# Fitting a helical minibinder to a charged protein surface

A surface rich in arginine and lysine poses a chemical problem. Its charged groups are comfortable in water, so a binder that covers them must offer something in exchange, while also fitting the polar and nonpolar groups between them. Here that surface belongs to a single-stranded DNA-binding protein from Lactobacillaceae, and the binder has 68 residues and meets it with two helices.

Target sequence: MKKNKRTALQKLGTDQRFHFYGEFKKYGFKYTDYYKKHAVPTILLLNIKLLSNDNTIFITDHLWFNLTKGFKQLGLLHVGDKISFNGRVDSYTKGYLRTDKDYDIVRPTKIKLEEQIVRPEWYLEENWKICNCIYDMYFTDYQTRGIMKPYRHY

Starting binder: QSPWENFEEDFLDLFNLFVYFVQIDMVLAQRSDGAGRRYYFRRMQQDFRDFLRDVEGLYRKYLRDINQ

Computed backbone of the complex, before any changes:
Amino acid sequence: MKKNKRTALQKLGTDQRFHFYGEFKKYGFKYTDYYKKHAVPTILLLNIKLLSNDNTIFITDHLWFNLTKGFKQLGLLHVGDKISFNGRVDSYTKGYLRTDKDYDIVRPTKIKLEEQIVRPEWYLEENWKICNCIYDMYFTDYQTRGIMKPYRHY
Amino acid sequence: QSPWENFEEDFLDLFNLFVYFVQIDMVLAQRSDGAGRRYYFRRMQQDFRDFLRDVEGLYRKYLRDINQ
């Protein structure tokens, strides 16, 4: 991610929750453990904007979130589905010597589809099954990129 | 909804997120030993801190809402 696109988050501070908007792009997974043995499912939203009073402020071109119950309750989303949520800005350190700050939106709640569109429900509850399902959804892309299915048998 | 009802709803949402993350960290700690177990206990501490920060923010918002 480019550093300059997240300065809008920096200006909000890390103590308040704000109302945001984004557009569904795709599902994914990430490893959550030190040894890269345990993956959790994720969701990519594009064109993140702040909704404040009468104004819409561009925040960043994309952010990944954990695919928590609030996101799963929206159903199996389609590209371009418009999603609103509340969240808190958080900072983290990066770079050599851990002196560089960047910003993220964490702990999203009140996750809603902006339009009254019915989507098929997620039928899987276990994170490992969802991660494998996501891999299969985008099989050709993952295979071309040399990425292995996250949960395999011997 | 009243300011109290909004606070209560938001609190429960954030508590459920806390439970989700702490349960993951707890399971991973149980499956680990040595440095791995310590790593996941530290993540559990962070889960608590994140929830506390959210609750403090919710309370400040509640105070603003009742003073409007």
């Amino acid at each position: 991610m480019k550093k300059n696109k997240r300065t809008a988050l920096q200006k909000l501070g890390t103590d308040q929750r704000f109302h945001f908007y984004g557009e569904f792009k795709k599902y994914g997974f990430k490893y959550t453990d030190y040894y890269k043995k345990h993956a959790v499912p994720t969701i990519l939203l594009l064109n993140i904007k702040l909704l404040s009073n009468d104004n819409t402020i561009f925040i960043t071109d994309h952010l990944w979130f954990n695919l928590t119950k609030g996101f799963k309750q929206l159903g199996l989303l389609h590209v371009g589905d418009k999603i609103s949520f509340n969240g808190r800005v958080d900072s983290y350190t990066k770079g050599y010597l851990r002196t560089d700050k960047d910003y993220d939106i964490v702990r999203p709640t009140k996750i809603k589809l902006e339009e009254q569109i019915v989507r098929p429900e997620w039928y899987l509850e276990e994170n490992w099954k969802i991660c494998n399902c996501i891999y299969d959804m985008y099989f050709t892309d993952y295979q071309t990129r040399g990425i292995m299915k996250p949960y395999r048998h011997y | 909804q009243s300011p109290w009802e909004n606070f209560e709803e938001d609190f429960l949402d954030l508590f459920n997120l806390f439970v989700y993350f702490v349960q993951i960290d707890m399971v991973l700690a149980q499956r680990s030993d040595g440095a791995g177990r310590r790593y996941y206990f530290r993540r559990m501490q962070q889960d608590f801190r994140d929830f506390l920060r959210d609750v403090e923010g919710l309370y400040r918002k509640y105070l603003r809402d009742i003073n409007q």

Every structure and every effect on binding described here is computed, not measured.

Each variant is made from the best design so far, the incumbent, and compared with it. Target residues are always labelled as such; all other residues, and all mutations, belong to the binder.

## The arginine cluster and its neighbours

L17F with D54K would impair recognition of the target. True?

Prediction: True, and severely.

In the starting design, L17 rests against target T68 and R107, while D54 forms salt bridges with a cluster of target arginines, R17, R88 and R107. The variant cannot be placed reliably. A lysine among arginines is probably repelled, but its effect cannot be separated from that of the larger ring at position 17.

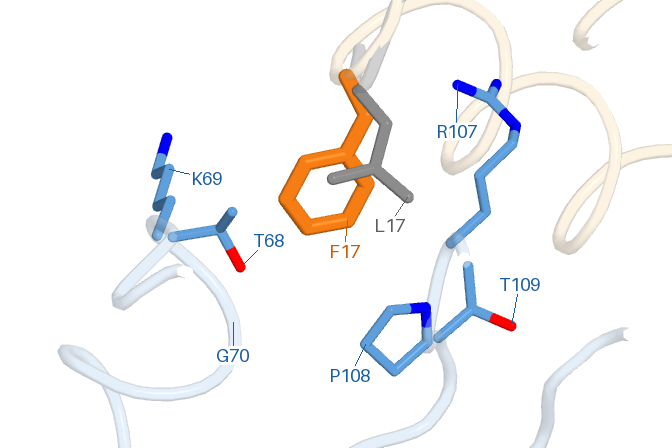
L17F overlaid on the earlier pose near target T68 and R107, with the old side chain gray, the new one orange and target residues blue. Each close-up shows one of several predicted models, with close polar atoms joined by dashes; a bond that most other predictions lack is treated as absent in the text.

Gain, loss or no change from D50L with D54L?

Prediction: Loss.

D50 pairs with target R88 and touches target R107, though it also lies near the like charge of target D90. Leucine roughly preserves aspartate's branched shape but has no charge. No dependable binding arrangement emerges, which suggests that shape alone does not satisfy these arginines.

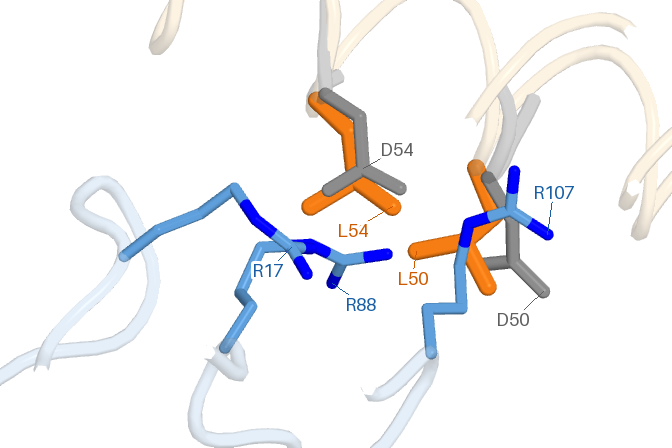
D50L and D54L overlaid on the earlier pose, with target R17, R88 and R107.

Is Y20T a mutation you would regret ordering, as far as binding goes?

Prediction: Not really; binding is about the same.

Y20, on helix 1, lies against target T68 and hydrogen-bonds to target N127. With threonine, the binder docks differently, and position 20 only grazes target A8, I57 and F58. A similar outcome can therefore conceal a different interface. The starting design remains the incumbent.

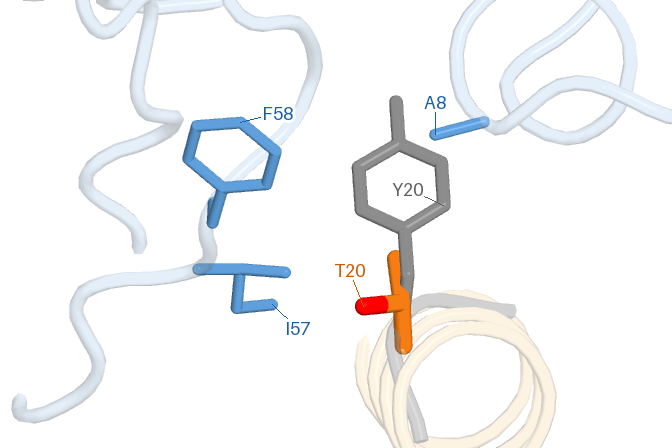
Y20T, with the old binder overlaid on the new pose near target A8, I57 and F58.

Does the R53K variant retain less affinity than the incumbent?

Prediction: No, it holds more.

On helix 2, R53 hydrogen-bonds to the backbone and side chain of target T14 and pairs with target D90. Lysine keeps the backbone bond and pairs with target D15 instead. Both residues press against the positive target R88, and the smaller charged group may fit that spot more easily. R53K is carried forward.

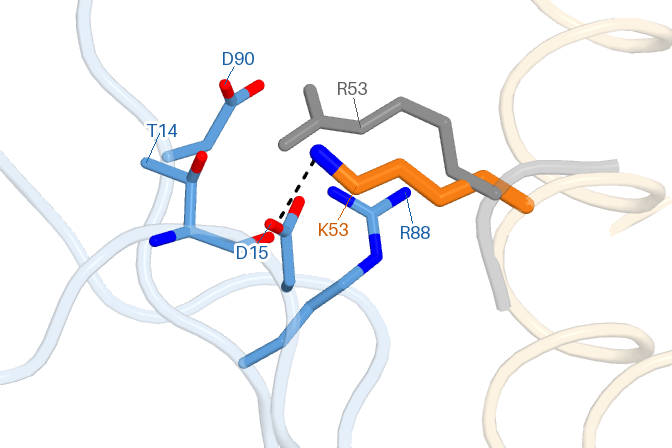
R53K among target T14, D15, R88 and D90.

How would you classify the effect of L14A on affinity: enhancing, neutral or detrimental?

Prediction: Enhancing.

L14, on helix 1, leans on target R17 and T109. Alanine gives up that packing but preserves the backbone hydrogen bond with target R107. Perhaps leucine crowds this polar patch, although the contacts alone do not explain the gain. L14A joins R53K in the incumbent.

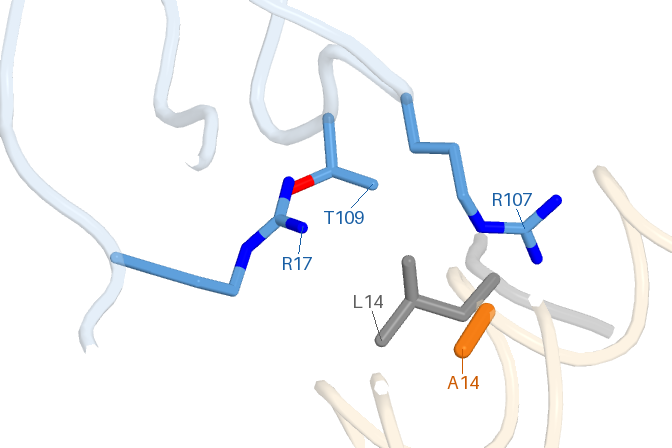
L14A beside target R17, R107 and T109.

## Along both helices

D13Q with R64S would impair recognition of the target. True?

Prediction: True, recognition would be greatly impaired.

D13 sits against target T109 and forms a salt bridge with target K110, whereas R64, late in helix 2, merely brushes target Q16. The variant has no convincing placement. Losing the charge at position 13 is the likelier cause, but neither mutation is tested alone.

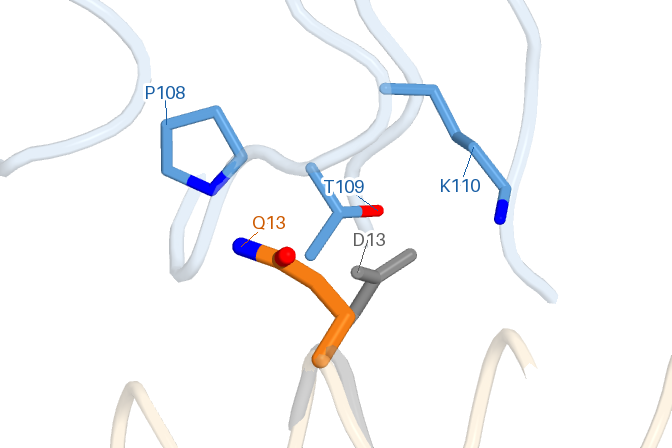
D13Q overlaid on the earlier pose, with target P108, T109 and K110.

Gain, loss or no change from F51Y?

Prediction: Loss.

Either ring at this helix 2 position makes only glancing contact with target R107, and the variant even gains a hydrogen bond from R43 to target T32. The contacts do not account for the loss.

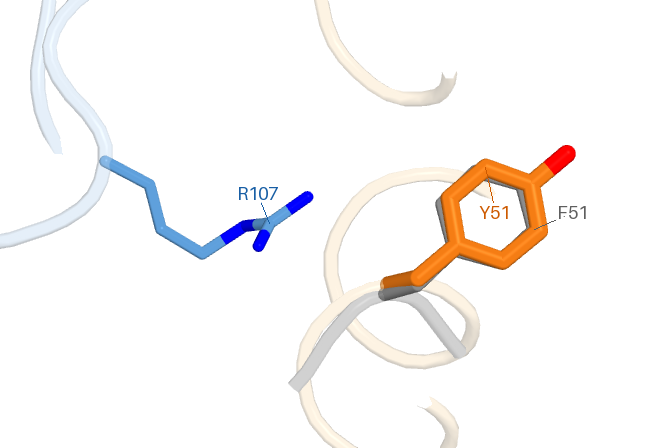
F51Y near target R107.

Would you regret ordering R31Q with D54S?

Prediction: Probably; binding gets far worse.

R31, on helix 1, scarcely reaches target H38, while D54 is engaged with the target's arginine cluster. Serine can form hydrogen bonds but cannot offset positive charge, so suspicion falls on D54S. No reliable complex emerges, and this pair cannot settle the matter.

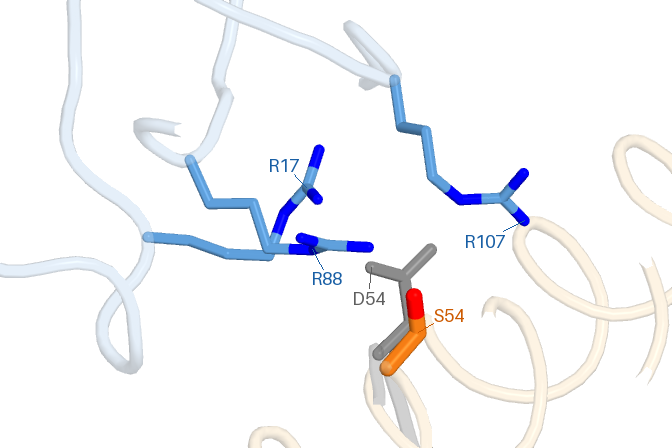
D54S overlaid on the earlier pose, with target R17, R88 and R107.

Does the variant with I24K and D54E retain less affinity than the incumbent?

Prediction: Yes, far less.

I24, on helix 1, makes a nonpolar contact with target V40, an unpromising partner for lysine. Glutamate preserves the charge at position 54 but extends it by one carbon, possibly misaligning it with the target arginines. Either change could explain why the binder finds no clear seat.

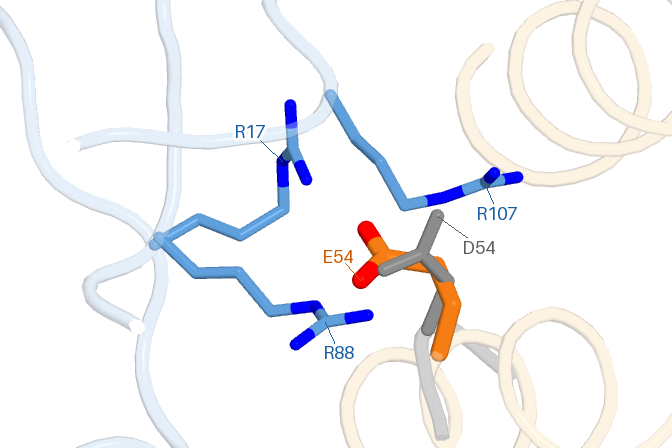
D54E overlaid on the earlier pose, facing target R17, R88 and R107.

Is the effect of E9D with Y20Q on affinity enhancing, neutral or detrimental?

Prediction: Strongly detrimental.

E9 lies along target K110 and pairs with its charge. In the variant, the binder sits differently: the shorter D9 has no lasting partner, and Q20 trades target T68 and N127 for target A8 and the backbone of target F58 and I59. The cost cannot be divided between the mutations.

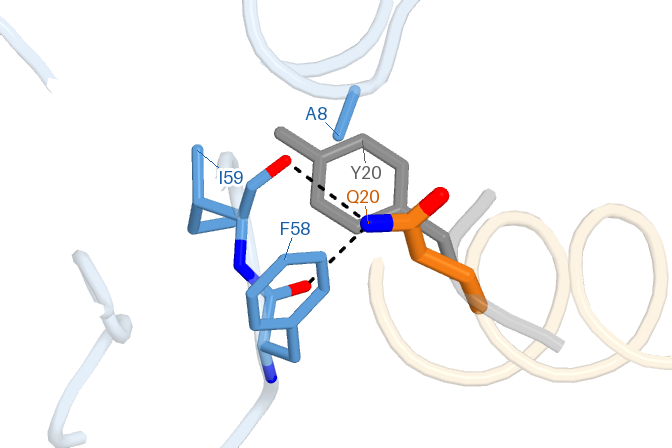
Y20Q, with the old binder overlaid on the new pose near target A8, F58 and I59.

## Contacts with the target's loops

Y40H would impair recognition of the target. True?

Prediction: True, by a wide margin.

Y40, on helix 2, lightly touches target T32, D33 and H38. Histidine reaches only target T32, and R43 loses its hydrogen bond to that residue's backbone. The larger ring may help hold this part of the helix against the loop, mattering more than its faint contacts suggest.

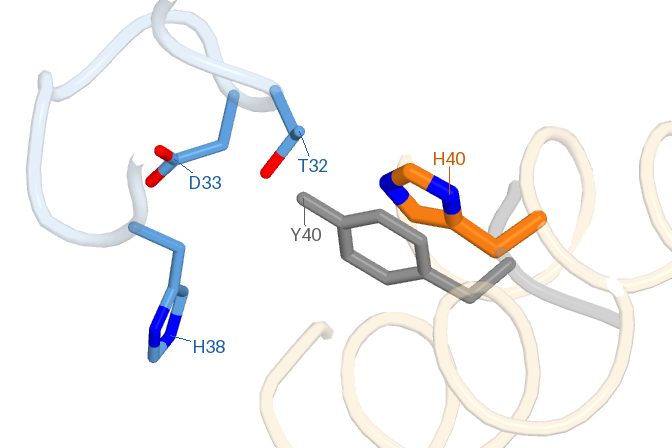
Y40H near target T32, D33 and H38.

Gain, loss or no change from K53Y?

Prediction: Loss.

Tyrosine keeps the bond to the backbone of target T14, lies against target T14 and R88, and removes a close approach of like charges. Elsewhere, R43 and R60 gain hydrogen bonds, but D50 loses a backbone hydrogen bond with target R88. These mixed changes give no clear cause, though the result fits a preference for lysine's slimmer shape.

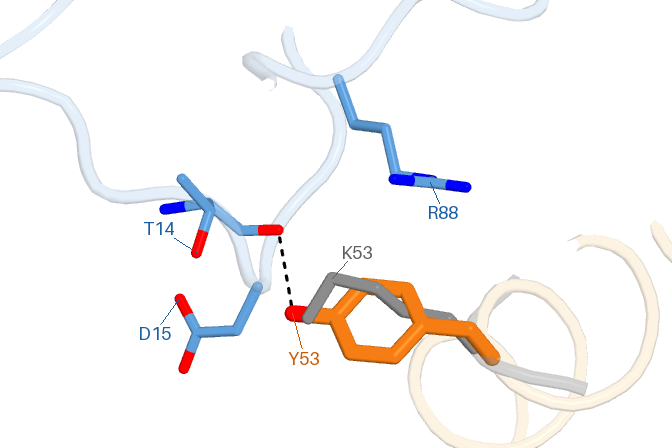
K53Y among target T14, D15 and R88.

Is Y20A with K53R an order you would regret?

Prediction: Probably; binding becomes much weaker.

The binder shifts, leaving A20 skimming target I57 and F58 and the restored R53 without a steady partner. The contacts these positions made with target T68, N127, T14 and R88 are gone. Every replacement of Y20 coincides with a changed pose, suggesting that tyrosine helps set the orientation, but undoing R53K may contribute to this loss too.

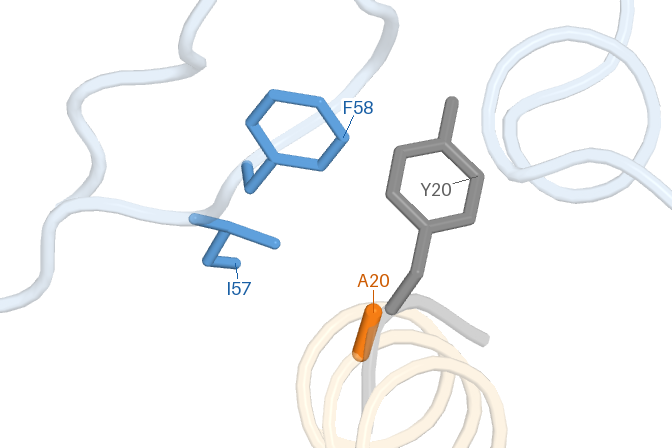
Y20A, with the old binder overlaid on the new pose near target I57 and F58.

Does the variant with R43E and R60V retain less affinity than the incumbent?

Prediction: Yes, it retains less.

In the incumbent, R43 hydrogen-bonds to the backbone of target T32, and R60 forms a salt bridge with target D15. Neither replacement stays in contact. Glutamate and valine lack arginine's reach and its hydrogen-bond donors, so helix 2 plausibly loses its hold on these loops, though the separate effects are unknown.

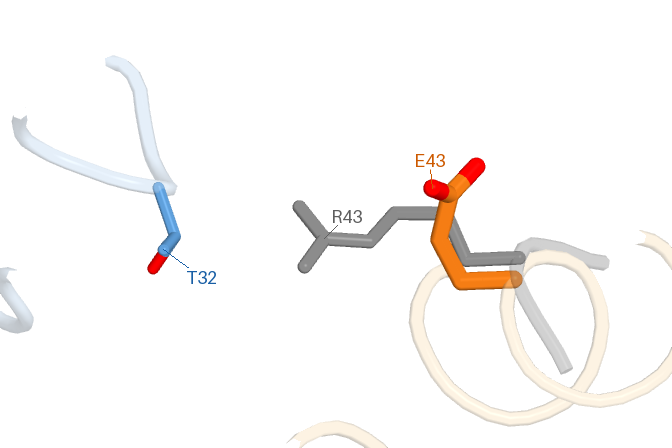
R43E near target T32.

## The basic patches and the rim

How would you classify D10N for affinity: enhancing, neutral or detrimental?

Prediction: Highly detrimental.

D10 joins E9 and D13 around target K110. Asparagine is almost the same size as aspartate but neutral, and with it the binder cannot be docked with confidence. This single, subtle substitution points to the charge itself as the important feature.

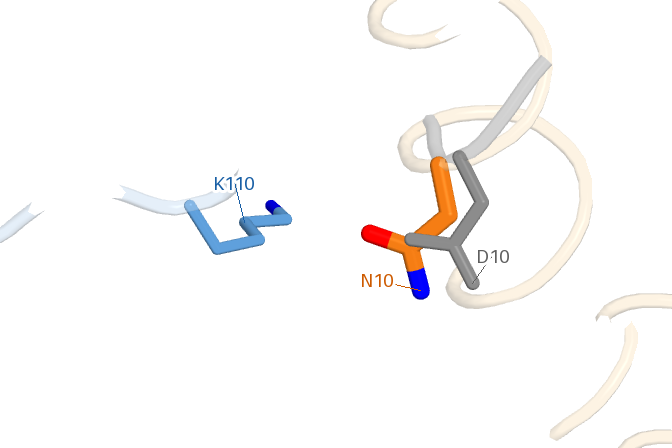
D10N beside target K110.

D50W would impair recognition of the target. True?

Prediction: True, and sharply.

In the incumbent, D50 touches target R107 and shares a backbone hydrogen bond with target R88. Tryptophan removes the charge and adds a large ring, and no trustworthy complex results. Together with the earlier leucine pair, this suggests that the position suits a small acidic residue better than a hydrophobic one.

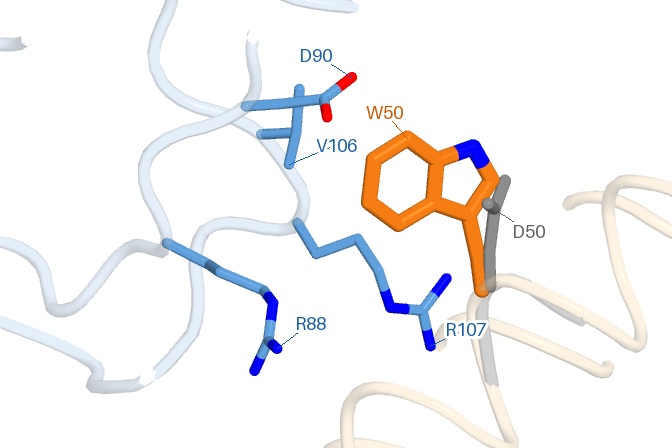
D50W with target R88, D90, V106 and R107.

Gain, loss or no change from D54S alone?

Prediction: A large loss.

Without the carboxylate that pairs with target R17, R88 and R107, the binder's placement becomes uncertain. D54S thus does serious harm without R31Q. Every variant that replaces D54 fares worse, consistent with a need for a short acid here. Why the double leucine variant suffers less is unexplained.

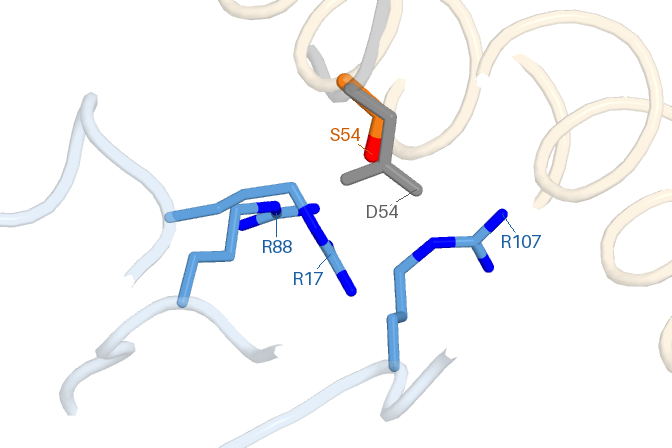
D54S overlaid on the earlier pose, beside target R17, R88 and R107.

Would you regret ordering V27Y with L58A?

Prediction: No, it improves binding.

V27, on helix 1, has no lasting contact, whereas tyrosine reaches target H38. On helix 2, L58A gives up only a faint touch on target R17. L28 and Y40 now also settle against target D33, and Y40 hydrogen-bonds to the backbone of target Y34. The new ring may help seat this loop, but neither mutation can take sole credit. Both are carried forward.

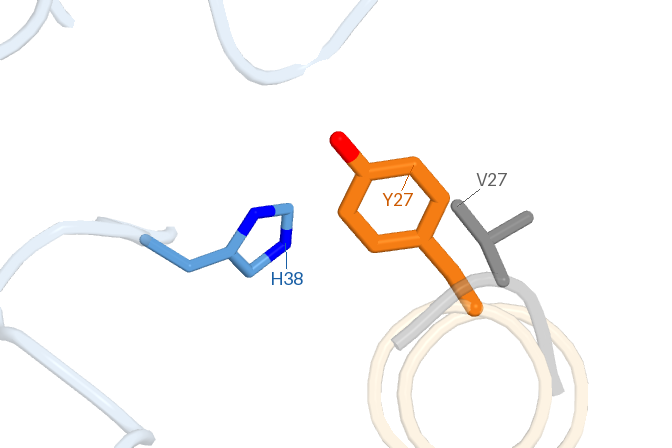
V27Y beside target H38.

## The whole interface

The best design overall combines L14A, V27Y, R53K and L58A. It is predicted to bind far better than the start, with a confidently modelled interface.

Its sequence: QSPWENFEEDFLDAFNLFVYFVQIDMYLAQRSDGAGRRYYFRRMQQDFRDFLKDVEGAYRKYLRDINQ

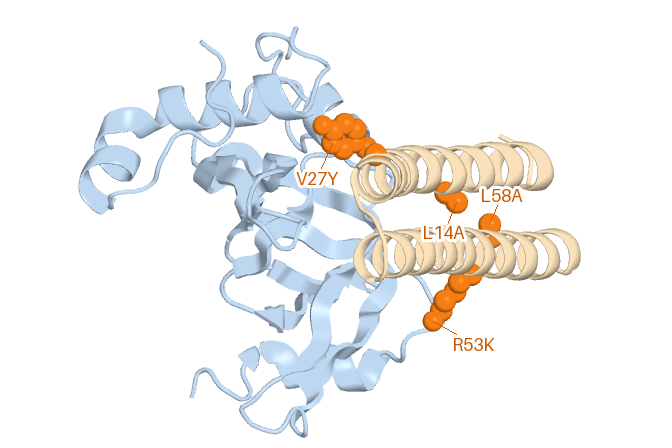
The whole complex, with the target pale blue, the binder pale orange and the side chains changed by L14A, V27Y, R53K and L58A as orange spheres.

The predictions favor acids facing the target's basic patches: D54 at target R17, R88 and R107, with D50 nearby, and D10 at target K110. E9 and D13 also pair with that lysine, though they are tested only alongside other mutations. Near the arginine cluster, alanine is favored over leucine at position 14, lysine over arginine or tyrosine at 53, and phenylalanine over tyrosine at 51.

Elsewhere, the models favor aromatic rings and long hydrogen-bond donors. Y27, Y40 and R43 engage the target loop from T32 to H38, while Y20 appears to orient the binder at target T68 and N127. L17, F21 and L28 supply further packing.

The predictions argue against neutralizing or reversing the key acids, putting hydrophobic bulk at position 50, or exchanging Y40 for histidine. Above all, they favor short negative side chains at the target's positive charges, with tyrosines along the neighbouring loop.